User: The target is 3-deoxy-D-manno-octulosonate 8-phosphate phosphatase from a candidate division Zixibacteria bacterium.
Target sequence: MKNLTDRLRKIELVIFDVDGVLTDDTIFIGQNGAEFKRFNIADGLGIFIAKKYGLKIAFSSGRQSSATQARAKELGIIDIHQGTADKIDFYNQLKSKYNLDDENIAFVGNDLTDVNVMRQCGLAFTVPVSPSIVLKSADFITKKSGGAGVAREVLDMILDARGIDEEKRLP
Starting antibody Fv, VH and VL, each numbered sequentially along its own chain: VH: EVQLVESGGGLVKPGGSLKLSCAASGFTFSNYLMSWVRQSPEKRLEWVAEVSDSGRRTYYPDTLTGRFTISRDNAKNTLYLEMTSLRSEDTAMYYCASKRKYIEYWGQGTLVTVSA VL: DIVMTQSPSSLAVSVGEKVTMSCRSSQSLSPEKNFKGGLAWFQQKPGQSPKMLIYWNSNRASGVPDRFTGSGSGTDFTLTISSVQAEDLAVYYCKQYLNGITFGGGTKLEIK

Predicted starting complex, target first:
């Protein structure tokens, strides 16, 4: 396999963990169990642009959350799976659905439940503050922390590798 | 228990053809990238071919392009290497290997001898 | 193609001694910050097939003893055995998998 740029060019699907990747790994819980999450606006634009250029985007979460469902709907994400720690089944379903090899799939994770997928996928990303085994399972460690633009960083890297620079990414 | 068992090696004359097989068991074959690596009598290791987990993409070193063909049958858990126009320098032990990023399994090899 | 050069070609040591062997690539195997390298180390004992010891420059594969340490980056890589055991008699190969796949010529370790 070639350098990082060549591996990035092969990516056709990016699967994001939610908590600790799209968020800062916190939730707000109110009385009566209401749950809120804080999502990053730059990640939203990054996802819109990546989809414009044909990348498939999915969300995979061990935690069931109506906030995550609402964010996915807002961004037009149809491939979403929540409420299970075993993320490998969803990964394999998407791989089959889109007729992809592992080399075509990137996964962005940050915790123990992500390790099995990170070890199987073509290109695994994690964030700087991750458990040791997660860091050891990642091909790349992002500069941004969870909730601070991780998805935007990863998607920009993929688009850059395809020759889609900032001028082409203008809305 | 992971097992990779190569077969189909033997003595063949220059210009001949041979098809190697590798039977896999003990792991989910369709989840692994598969490759062939050969070891010369001088113990030098050389990558020969690689095929993606689905079998849709194949890769070869520039020096071997056109003479060797890798394929896999995921329904039979079997990897293949078809070799044509064999030369004496192709004499080697041919290993089947399955790999993911952090793990690599190797078979015990099958010997190919190309001699007049 | 990325050429991998190993040195020394052979060495002999006594049990308990520290061994260091090197592998040099013709191109950097760590072209980007924050990207893990594309170098692995393999052990081939007499009559056996190669077995992976180290992946991503310095990570030990499952079941590999702590005495084996991979280090280095860029073009220069080292495998160190901190206290050689009798069972470590083998040929050791480095492999790059950043651009194609190429192996070094091997370092033969003998036990006195």
Every structure and outcome discussed here is computed, not measured: the effect of each change is inferred from how confidently a structure prediction model forms the interface. The first trial replaces an aspartate in CDR-H2 with valine. Does VH D53V leave binding intact?

Model: No, it is predicted to impair binding. In the parent sequence, VH D53 forms a salt bridge with target K95, packs against target D101 and D102, and its side chain hydrogen-bonds to the backbone of D102. It pays a price for this, since its negative charge also lies close to those two target aspartates. With valine, the model no longer places residue 53 reliably. The likely reason is charge: valine can't pair with K95. The parent sequence stays as it was.

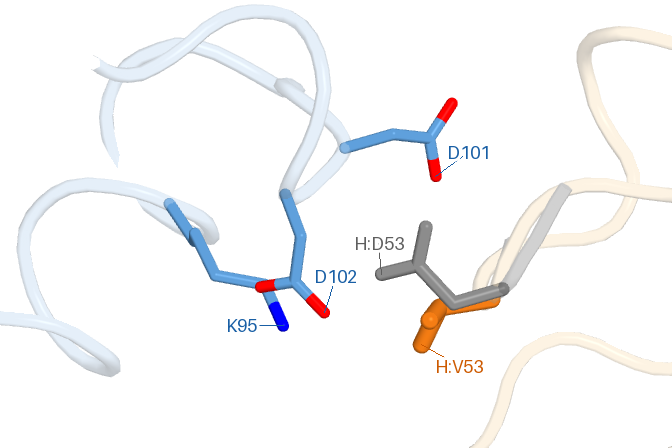
VH D53V, with the old side chain in gray, the new one in orange and target residues K95, D101 and D102 in blue. In every panel, a dashed line is a polar contact in that particular model; only those that persist from model to model count as bonds in the text.

User: The next trial makes two changes to that same parent: N31S in CDR-H1 of VH and K36Y in CDR-L1 of VL. Would the VH N31S/VL K36Y variant be preferred over the parent sequence for engaging the target?

Model: No, the parent sequence is predicted to bind better. The two positions start out very different. VH N31 only grazes target K95, D102 and Q120. VL K36 is busy: its side chain hydrogen-bonds to the backbone of target L135, K136 and A138 and packs on A138, while its own backbone pairs with that of D139. In the variant, neither new residue is placed with confidence. Lysine's long, flexible, charged chain may suit those backbone groups better than tyrosine's rigid ring, but with both changes made together this trial can't say which one does the harm. Neither is carried forward.

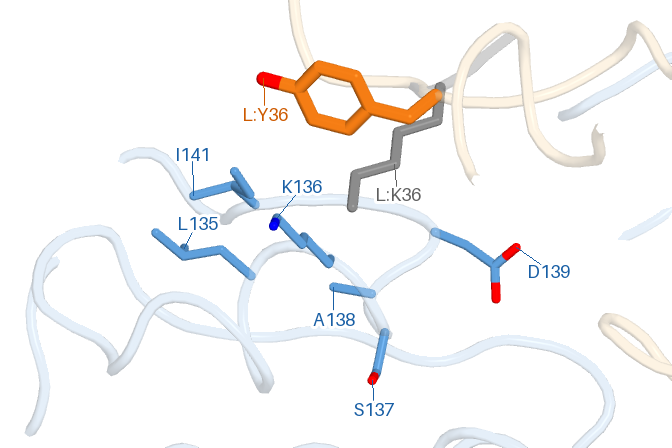
VL K36Y, drawn with target residues L135, K136, S137, A138, D139 and I141.

User: Now a change in CDR-H3, again on the unaltered parent. Does the binder bind the target better with VH R100S?

Model: No, about the same, according to the prediction. VH R100 packs on target Q120, and the serine that replaces it makes no steady contact with the target. Over on VL, K36 shifts its packing from target A138 to D139, a small rearrangement. The arginine's one contact is with an uncharged residue, so its positive charge probably earns little here. The parent sequence is kept.

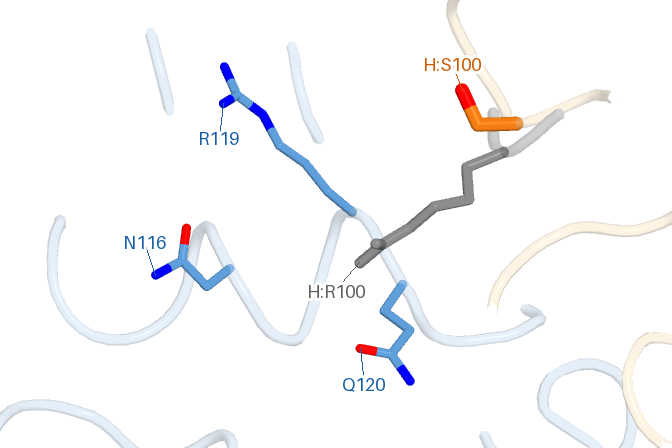
VH R100S, shown beside target residues N116, R119 and Q120.

User: In CDR-L3, the leucine at VL position 98 is swapped for aspartate. I would be grateful to learn whether the L98D variant is expected to keep, gain or lose binding to the target.

Model: It is likely to gain binding, so VL L98D joins the parent sequence. The local contacts don't make the gain obvious. L98 packs on target N3, whereas D98 hardly meets it. Elsewhere, the side chain of VL N34 gains a hydrogen bond to the backbone of target I141, and VL K36 packs on D139 rather than A138. One possible reason is polarity: a purely greasy leucine may be a poor match for the polar N3.

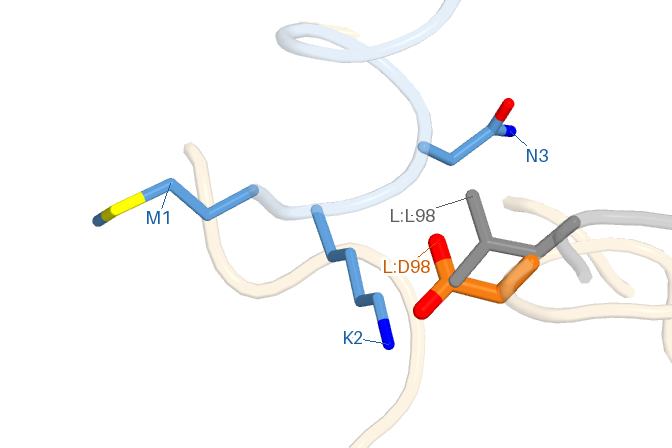
VL L98D, with target residues M1, K2 and N3 nearby.

User: With L98D in the parent, the next trial turns to CDR-L1. Does VL N34Y leave binding intact?

Model: No, it is predicted to impair binding severely. VL N34 packs on target F140 and holds I141 in two ways: backbone to backbone, and through its side chain to the backbone of I141. With tyrosine in its place, the model has no dependable position for the residue. Size is the likely problem, because tyrosine is much bulkier than asparagine and may not fit where the smaller side chain sits. N34 stays.

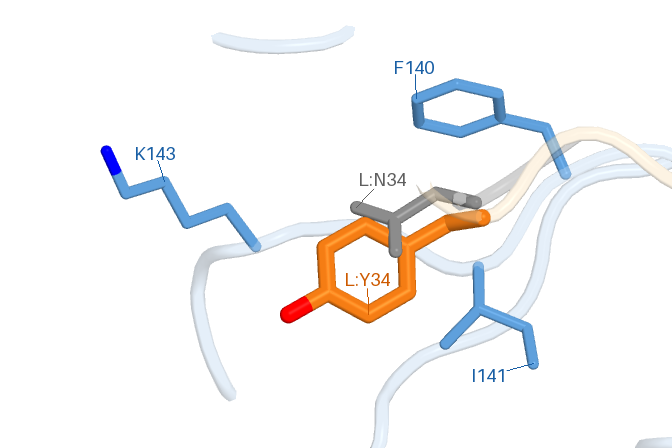
VL N34Y, with target residues F140, I141 and K143.

User: The neighbouring residue is changed from phenylalanine to tyrosine, which adds only a hydroxyl group. Would the VL F35Y variant be preferred over the parent sequence for engaging the target?

Model: Yes, it is predicted to bind better, and F35Y is carried forward alongside L98D. F35 packs on target L4, R7, D139 and F140. Y35 still packs on L4, D139 and F140, but its dealings with R7 become a hydrogen bond. The plain inference is that the ring keeps its hydrophobic contacts while the added hydroxyl gives the polar R7 a partner.

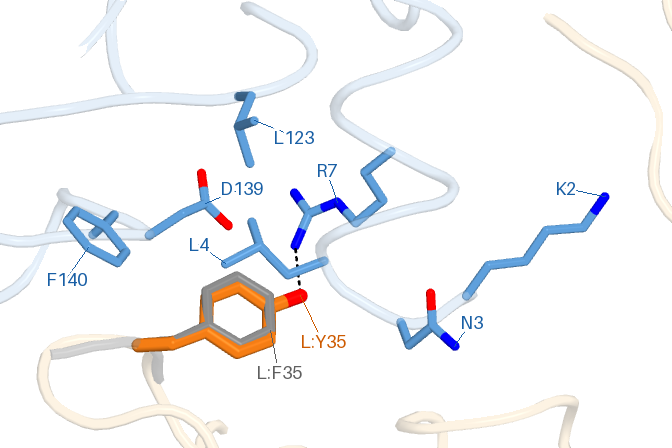
VL F35Y, surrounded by target residues K2, N3, L4, R7, L123, D139 and F140.

User: Two changes come together next: S54G in CDR-H2 of VH and K33E in CDR-L1 of VL. Does the binder bind the target better with VH S54G/VL K33E?

Model: Yes, much better, by the prediction, and both changes enter the parent sequence. VH S54 has two hydrogen bonds to target D101, one from its backbone and one from its side chain; G54 keeps only the backbone one. VL position 33 merely brushes target F140, before and after. The visible gains are next door in CDR-H2, where VH R56 now packs on D101 and hydrogen-bonds to it through its backbone. VH R57 trades its salt bridge with E103 for packing against the same residue. Glycine's lack of a side chain may let this loop settle closer to D101, but the trial doesn't separate the two changes, so the credit can't be assigned.

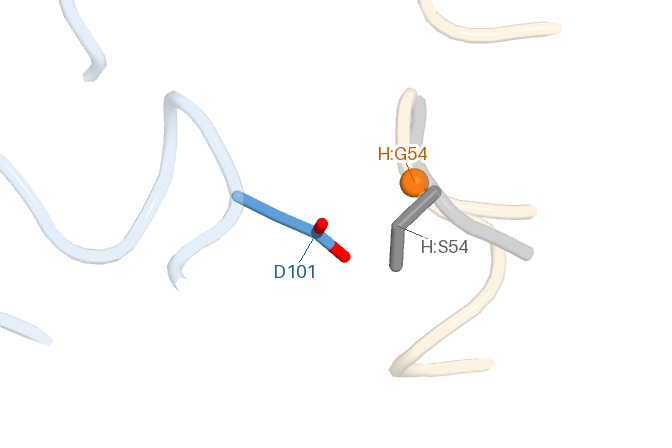
VH S54G, drawn with target residue D101.

User: So the parent now holds VL L98D, F35Y and K33E plus VH S54G. The next trial puts D53R and R56N into CDR-H2 together. I would be grateful to learn whether the VH D53R/R56N variant is expected to keep, gain or lose binding to the target.

Model: It is likely to lose binding, and by a large margin. In the parent, D53 pairs with target K95, and R56 forms a salt bridge with E12, hydrogen-bonds to N104 and contacts D101. In the variant, R53 finds a salt bridge with D102 and a side-chain hydrogen bond to the backbone of Q120, while N56 keeps only a hydrogen bond to D101. The whole binder also shifts on the target: VH S52 and G54 lose their contacts with D101, and VH K101 now packs on R119. The new salt bridge evidently doesn't compensate, perhaps because the pairings with K95 and E12 are both gone. How much each change contributes is unclear from this trial, and neither is kept.

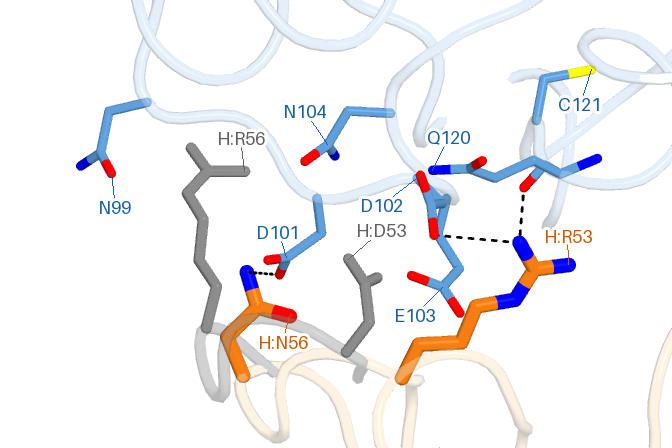
VH D53R and R56N, with target residues N99, D101, D102, E103, N104, Q120 and C121.

User: N31S comes back, this time alone and on the improved parent. Does VH N31S leave binding intact?

Model: Yes, essentially untouched, the model predicts. N31 sits at the margin of the interface, just reaching target K95, D102 and Q120, and S31 still skims D102 and Q120. Both side chains are small and polar, and neither has much to lose. This also bears on the earlier pair with VL K36Y: since N31S looks harmless here, K36Y becomes the likelier culprit, although the parent sequence was different then. N31 remains.

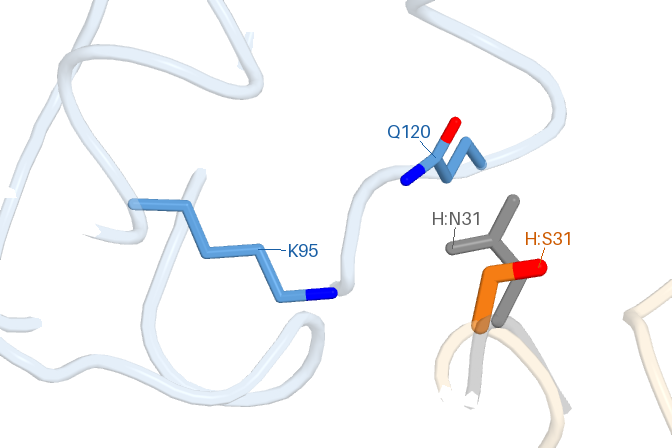
VH N31S, shown with target residues K95 and Q120.

User: Still in CDR-H1, a leucine is replaced with glutamate. Would the VH L33E variant be preferred over the parent sequence for engaging the target?

Model: No; neither is predicted to bind better. L33 has no steady contact with the target, so little is given up. E33 brings a negative charge near target E103, which should be mildly unfavourable, while on the other chain VL N59 picks up a side-chain hydrogen bond to the backbone of target K136. These small effects may simply offset each other. L33 is retained.

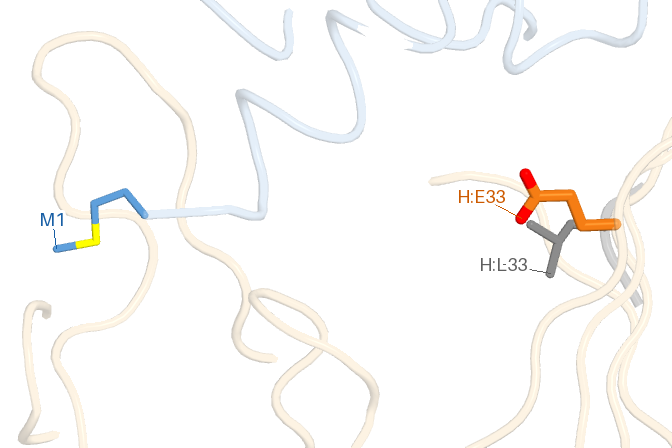
VH L33E, with target residue M1 in view.

User: The next trial isolates one half of the earlier CDR-H2 pair. Does the binder bind the target better with VH D53R alone?

Model: No, much worse, by the prediction. The parent's D53 has its salt bridge with target K95, its packing on D101 and D102, and its side-chain hydrogen bond to the backbone of D102. R53 is not placed with any confidence. Arginine carries the same charge as K95, so attraction probably gives way to repulsion. D53R is therefore enough on its own to cause a large predicted loss, with R56 left intact. D53 stays.

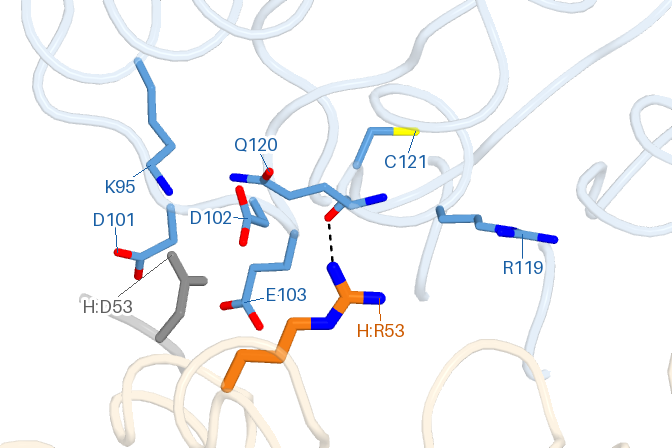
VH D53R, with target residues K95, D101, D102, E103, R119, Q120 and C121.

User: Back to the CDR-L1 lysine, now exchanged for the other long basic residue. I would be grateful to learn whether the VL K36R variant is expected to keep, gain or lose binding to the target.

Model: It is likely to keep it, with no real change either way. K36 reaches the backbone of target L135 and A138 with its side chain, pairs backbone to backbone with D139 and packs on D139. R36 reproduces every one of those contacts. Length and positive charge seem to be what matters here, and both residues supply them. Lysine is kept in the parent sequence.

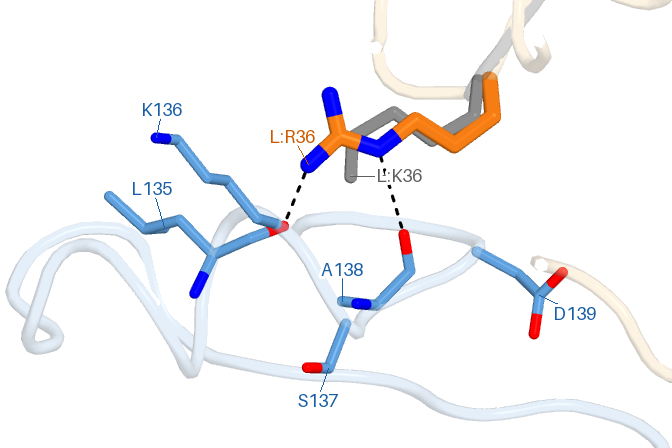
VL K36R, drawn with target residues L135, K136, S137, A138 and D139.

User: In CDR-L2, asparagine gives way to the slightly longer glutamine. Does VL N59Q leave binding intact?

Model: Yes, essentially untouched, as predicted. N59 has only marginal contact with target K136, and Q59 has the same. The two side chains carry the same amide group, and the extra length finds nothing new to hold. The parent sequence doesn't change.

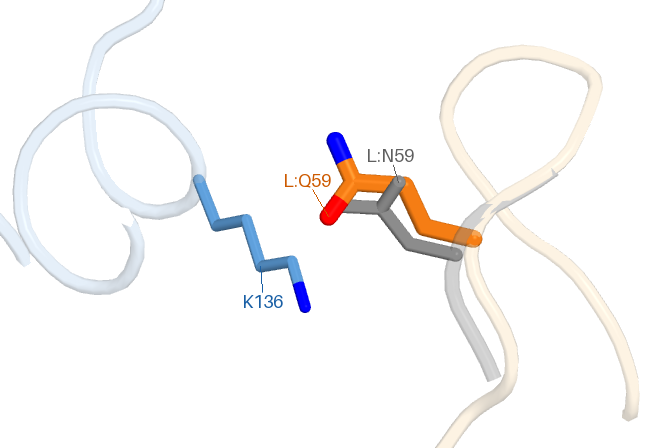
VL N59Q, beside target residue K136.

User: Position 98 of VL, now aspartate, is tried as tyrosine. Would the D98Y variant be preferred over the parent sequence for engaging the target?

Model: No; neither is predicted to bind better. In the current parent, D98 pairs with target N3 backbone to backbone. Y98 packs on N3 instead. So aspartate is not the only residue that works here: tyrosine, which also has a polar group, appears to serve equally well by a different contact. D98 is retained.

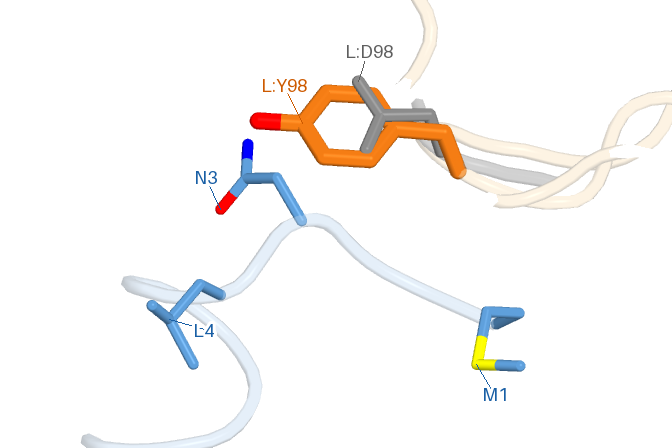
VL D98Y, with target residues M1, N3 and L4.

User: The next trial pairs S52N in CDR-H2 with K101S in CDR-H3. Does the binder bind the target better with VH S52N/K101S?

Model: No, much worse, according to the prediction. N52 looks respectable, keeping a hydrogen bond to target D101 and adding contacts with E103. VH R57 also regains a salt bridge with E103. The losses centre on K101, which in the parent forms a salt bridge with target D139, packs on it, and sends its side chain to the backbone of M118 and C121. S101 only packs on R119. Serine is short and uncharged, so it can't replace the link to D139, and that is a plausible main cause. Still, the changes came together, and R56 also loses its backbone hydrogen bond to D101. Neither change is adopted.

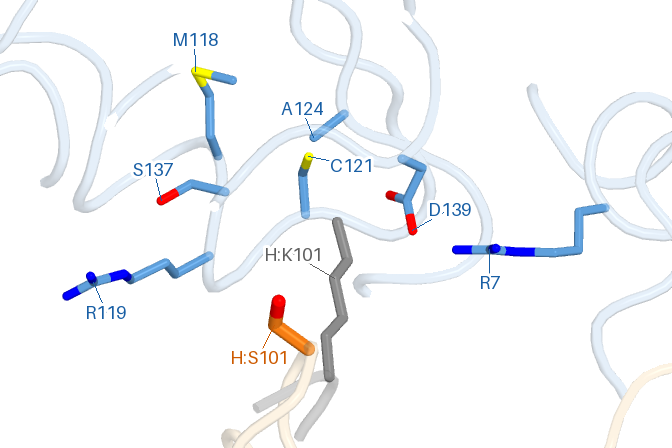
VH K101S, with target residues R7, M118, R119, C121, A124, S137 and D139.

User: K101 is changed again, this time to glutamine, along with Y59W in CDR-H2. I would be grateful to learn whether the VH Y59W/K101Q variant is expected to keep, gain or lose binding to the target.

Model: It is likely to lose binding, again by a large margin. Y59 hydrogen-bonds to target K10 and E103 and packs on both, while K101 has the D139 salt bridge and the backbone contacts just described. In the variant, the model can't settle either new residue. Glutamine is polar but uncharged, so the salt bridge is out of reach. Tryptophan is larger than tyrosine and lacks its hydroxyl, so it may contribute to the loss as well. The trial can't divide the blame, and the parent sequence stands.

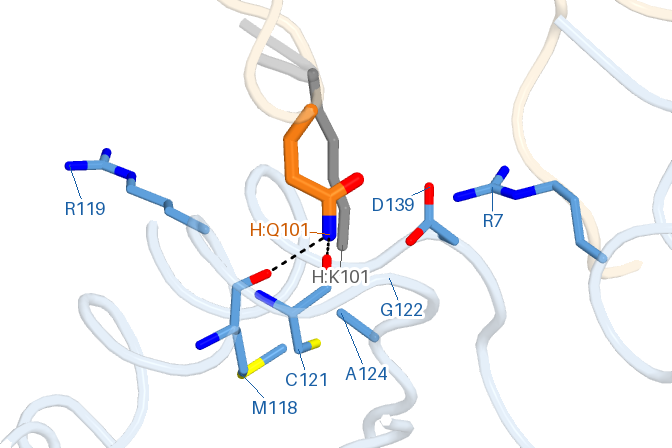
VH K101Q, with target residues R7, M118, R119, C121, G122, A124 and D139.

User: In CDR-H1, a serine is replaced with proline. Does VH S30P leave binding intact?

Model: Yes, essentially untouched, by the prediction. S30 lies at the edge, with only a faint approach to target K95, and P30 is no different. With so little contact there, the side chain's identity probably matters little. The serine is kept.

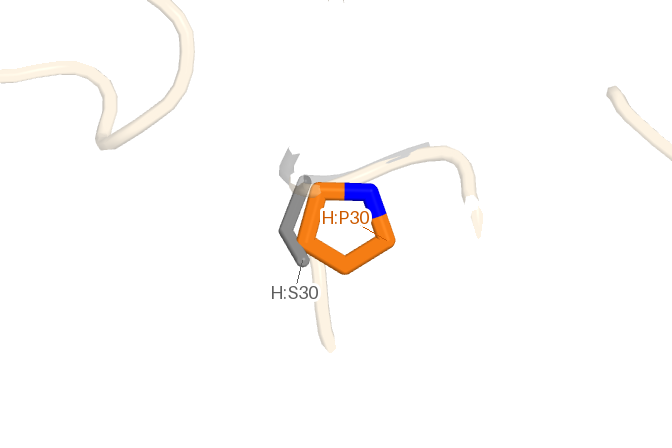
VH S30P, at a spot where no target residue is close enough to be drawn.

User: Which sequence stands as the best, and what does it hold on to?

Model: The best is the parent carrying VH S54G with VL K33E, F35Y and L98D, predicted to bind far better than the starting design. Whether it really binds is unknown.
Best design, VH and VL: VH: EVQLVESGGGLVKPGGSLKLSCAASGFTFSNYLMSWVRQSPEKRLEWVAEVSDGGRRTYYPDTLTGRFTISRDNAKNTLYLEMTSLRSEDTAMYYCASKRKYIEYWGQGTLVTVSA VL: DIVMTQSPSSLAVSVGEKVTMSCRSSQSLSPEENYKGGLAWFQQKPGQSPKMLIYWNSNRASGVPDRFTGSGSGTDFTLTISSVQAEDLAVYYCKQYDNGITFGGGTKLEIK

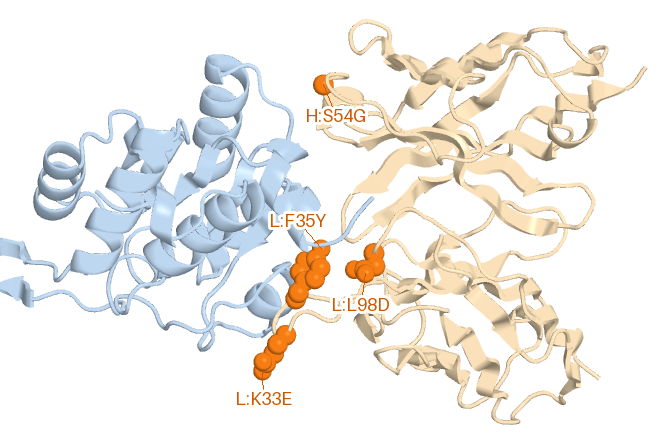
The whole complex, with the target in pale blue, the binder in pale orange and the side chains that differ from the start as orange spheres.

User: What, then, does this target want from a binder?

Model: The predictions favor matching its charges one by one. At VH 53, they favor an acid facing target K95; valine looks worse and arginine much worse. At VH 101, they favor lysine facing D139, though both replacements came with a second change, so that lesson is probable rather than settled. VH R56 and R57 sit against the acidic stretch around E12, D101 and E103, and Y59 bridges K10 and E103; none of these three has been tested alone.

On the VL side, CDR-L1 lies along target residues 135 to 141. Position 34 favors a compact asparagine and should not be filled with a bulky ring. Position 35 favors an aromatic ring with a hydroxyl, which suits both the hydrophobic L4 and F140 and the polar R7. Position 36 favors a long basic chain, lysine or arginine, and tyrosine is best avoided, with some doubt because it was tried only in a pair. At position 98, aspartate and tyrosine look equally good, and aspartate better than leucine. Glycine at VH 54 and glutamate at VL 33 are favored as a pair, with their separate merits unknown.

VH 30, 31, 33 and 100 and VL 59 tolerate the changes tried, so they offer freedom but little leverage. The chief thing to avoid is losing or reversing a charge that already has a partner on the target.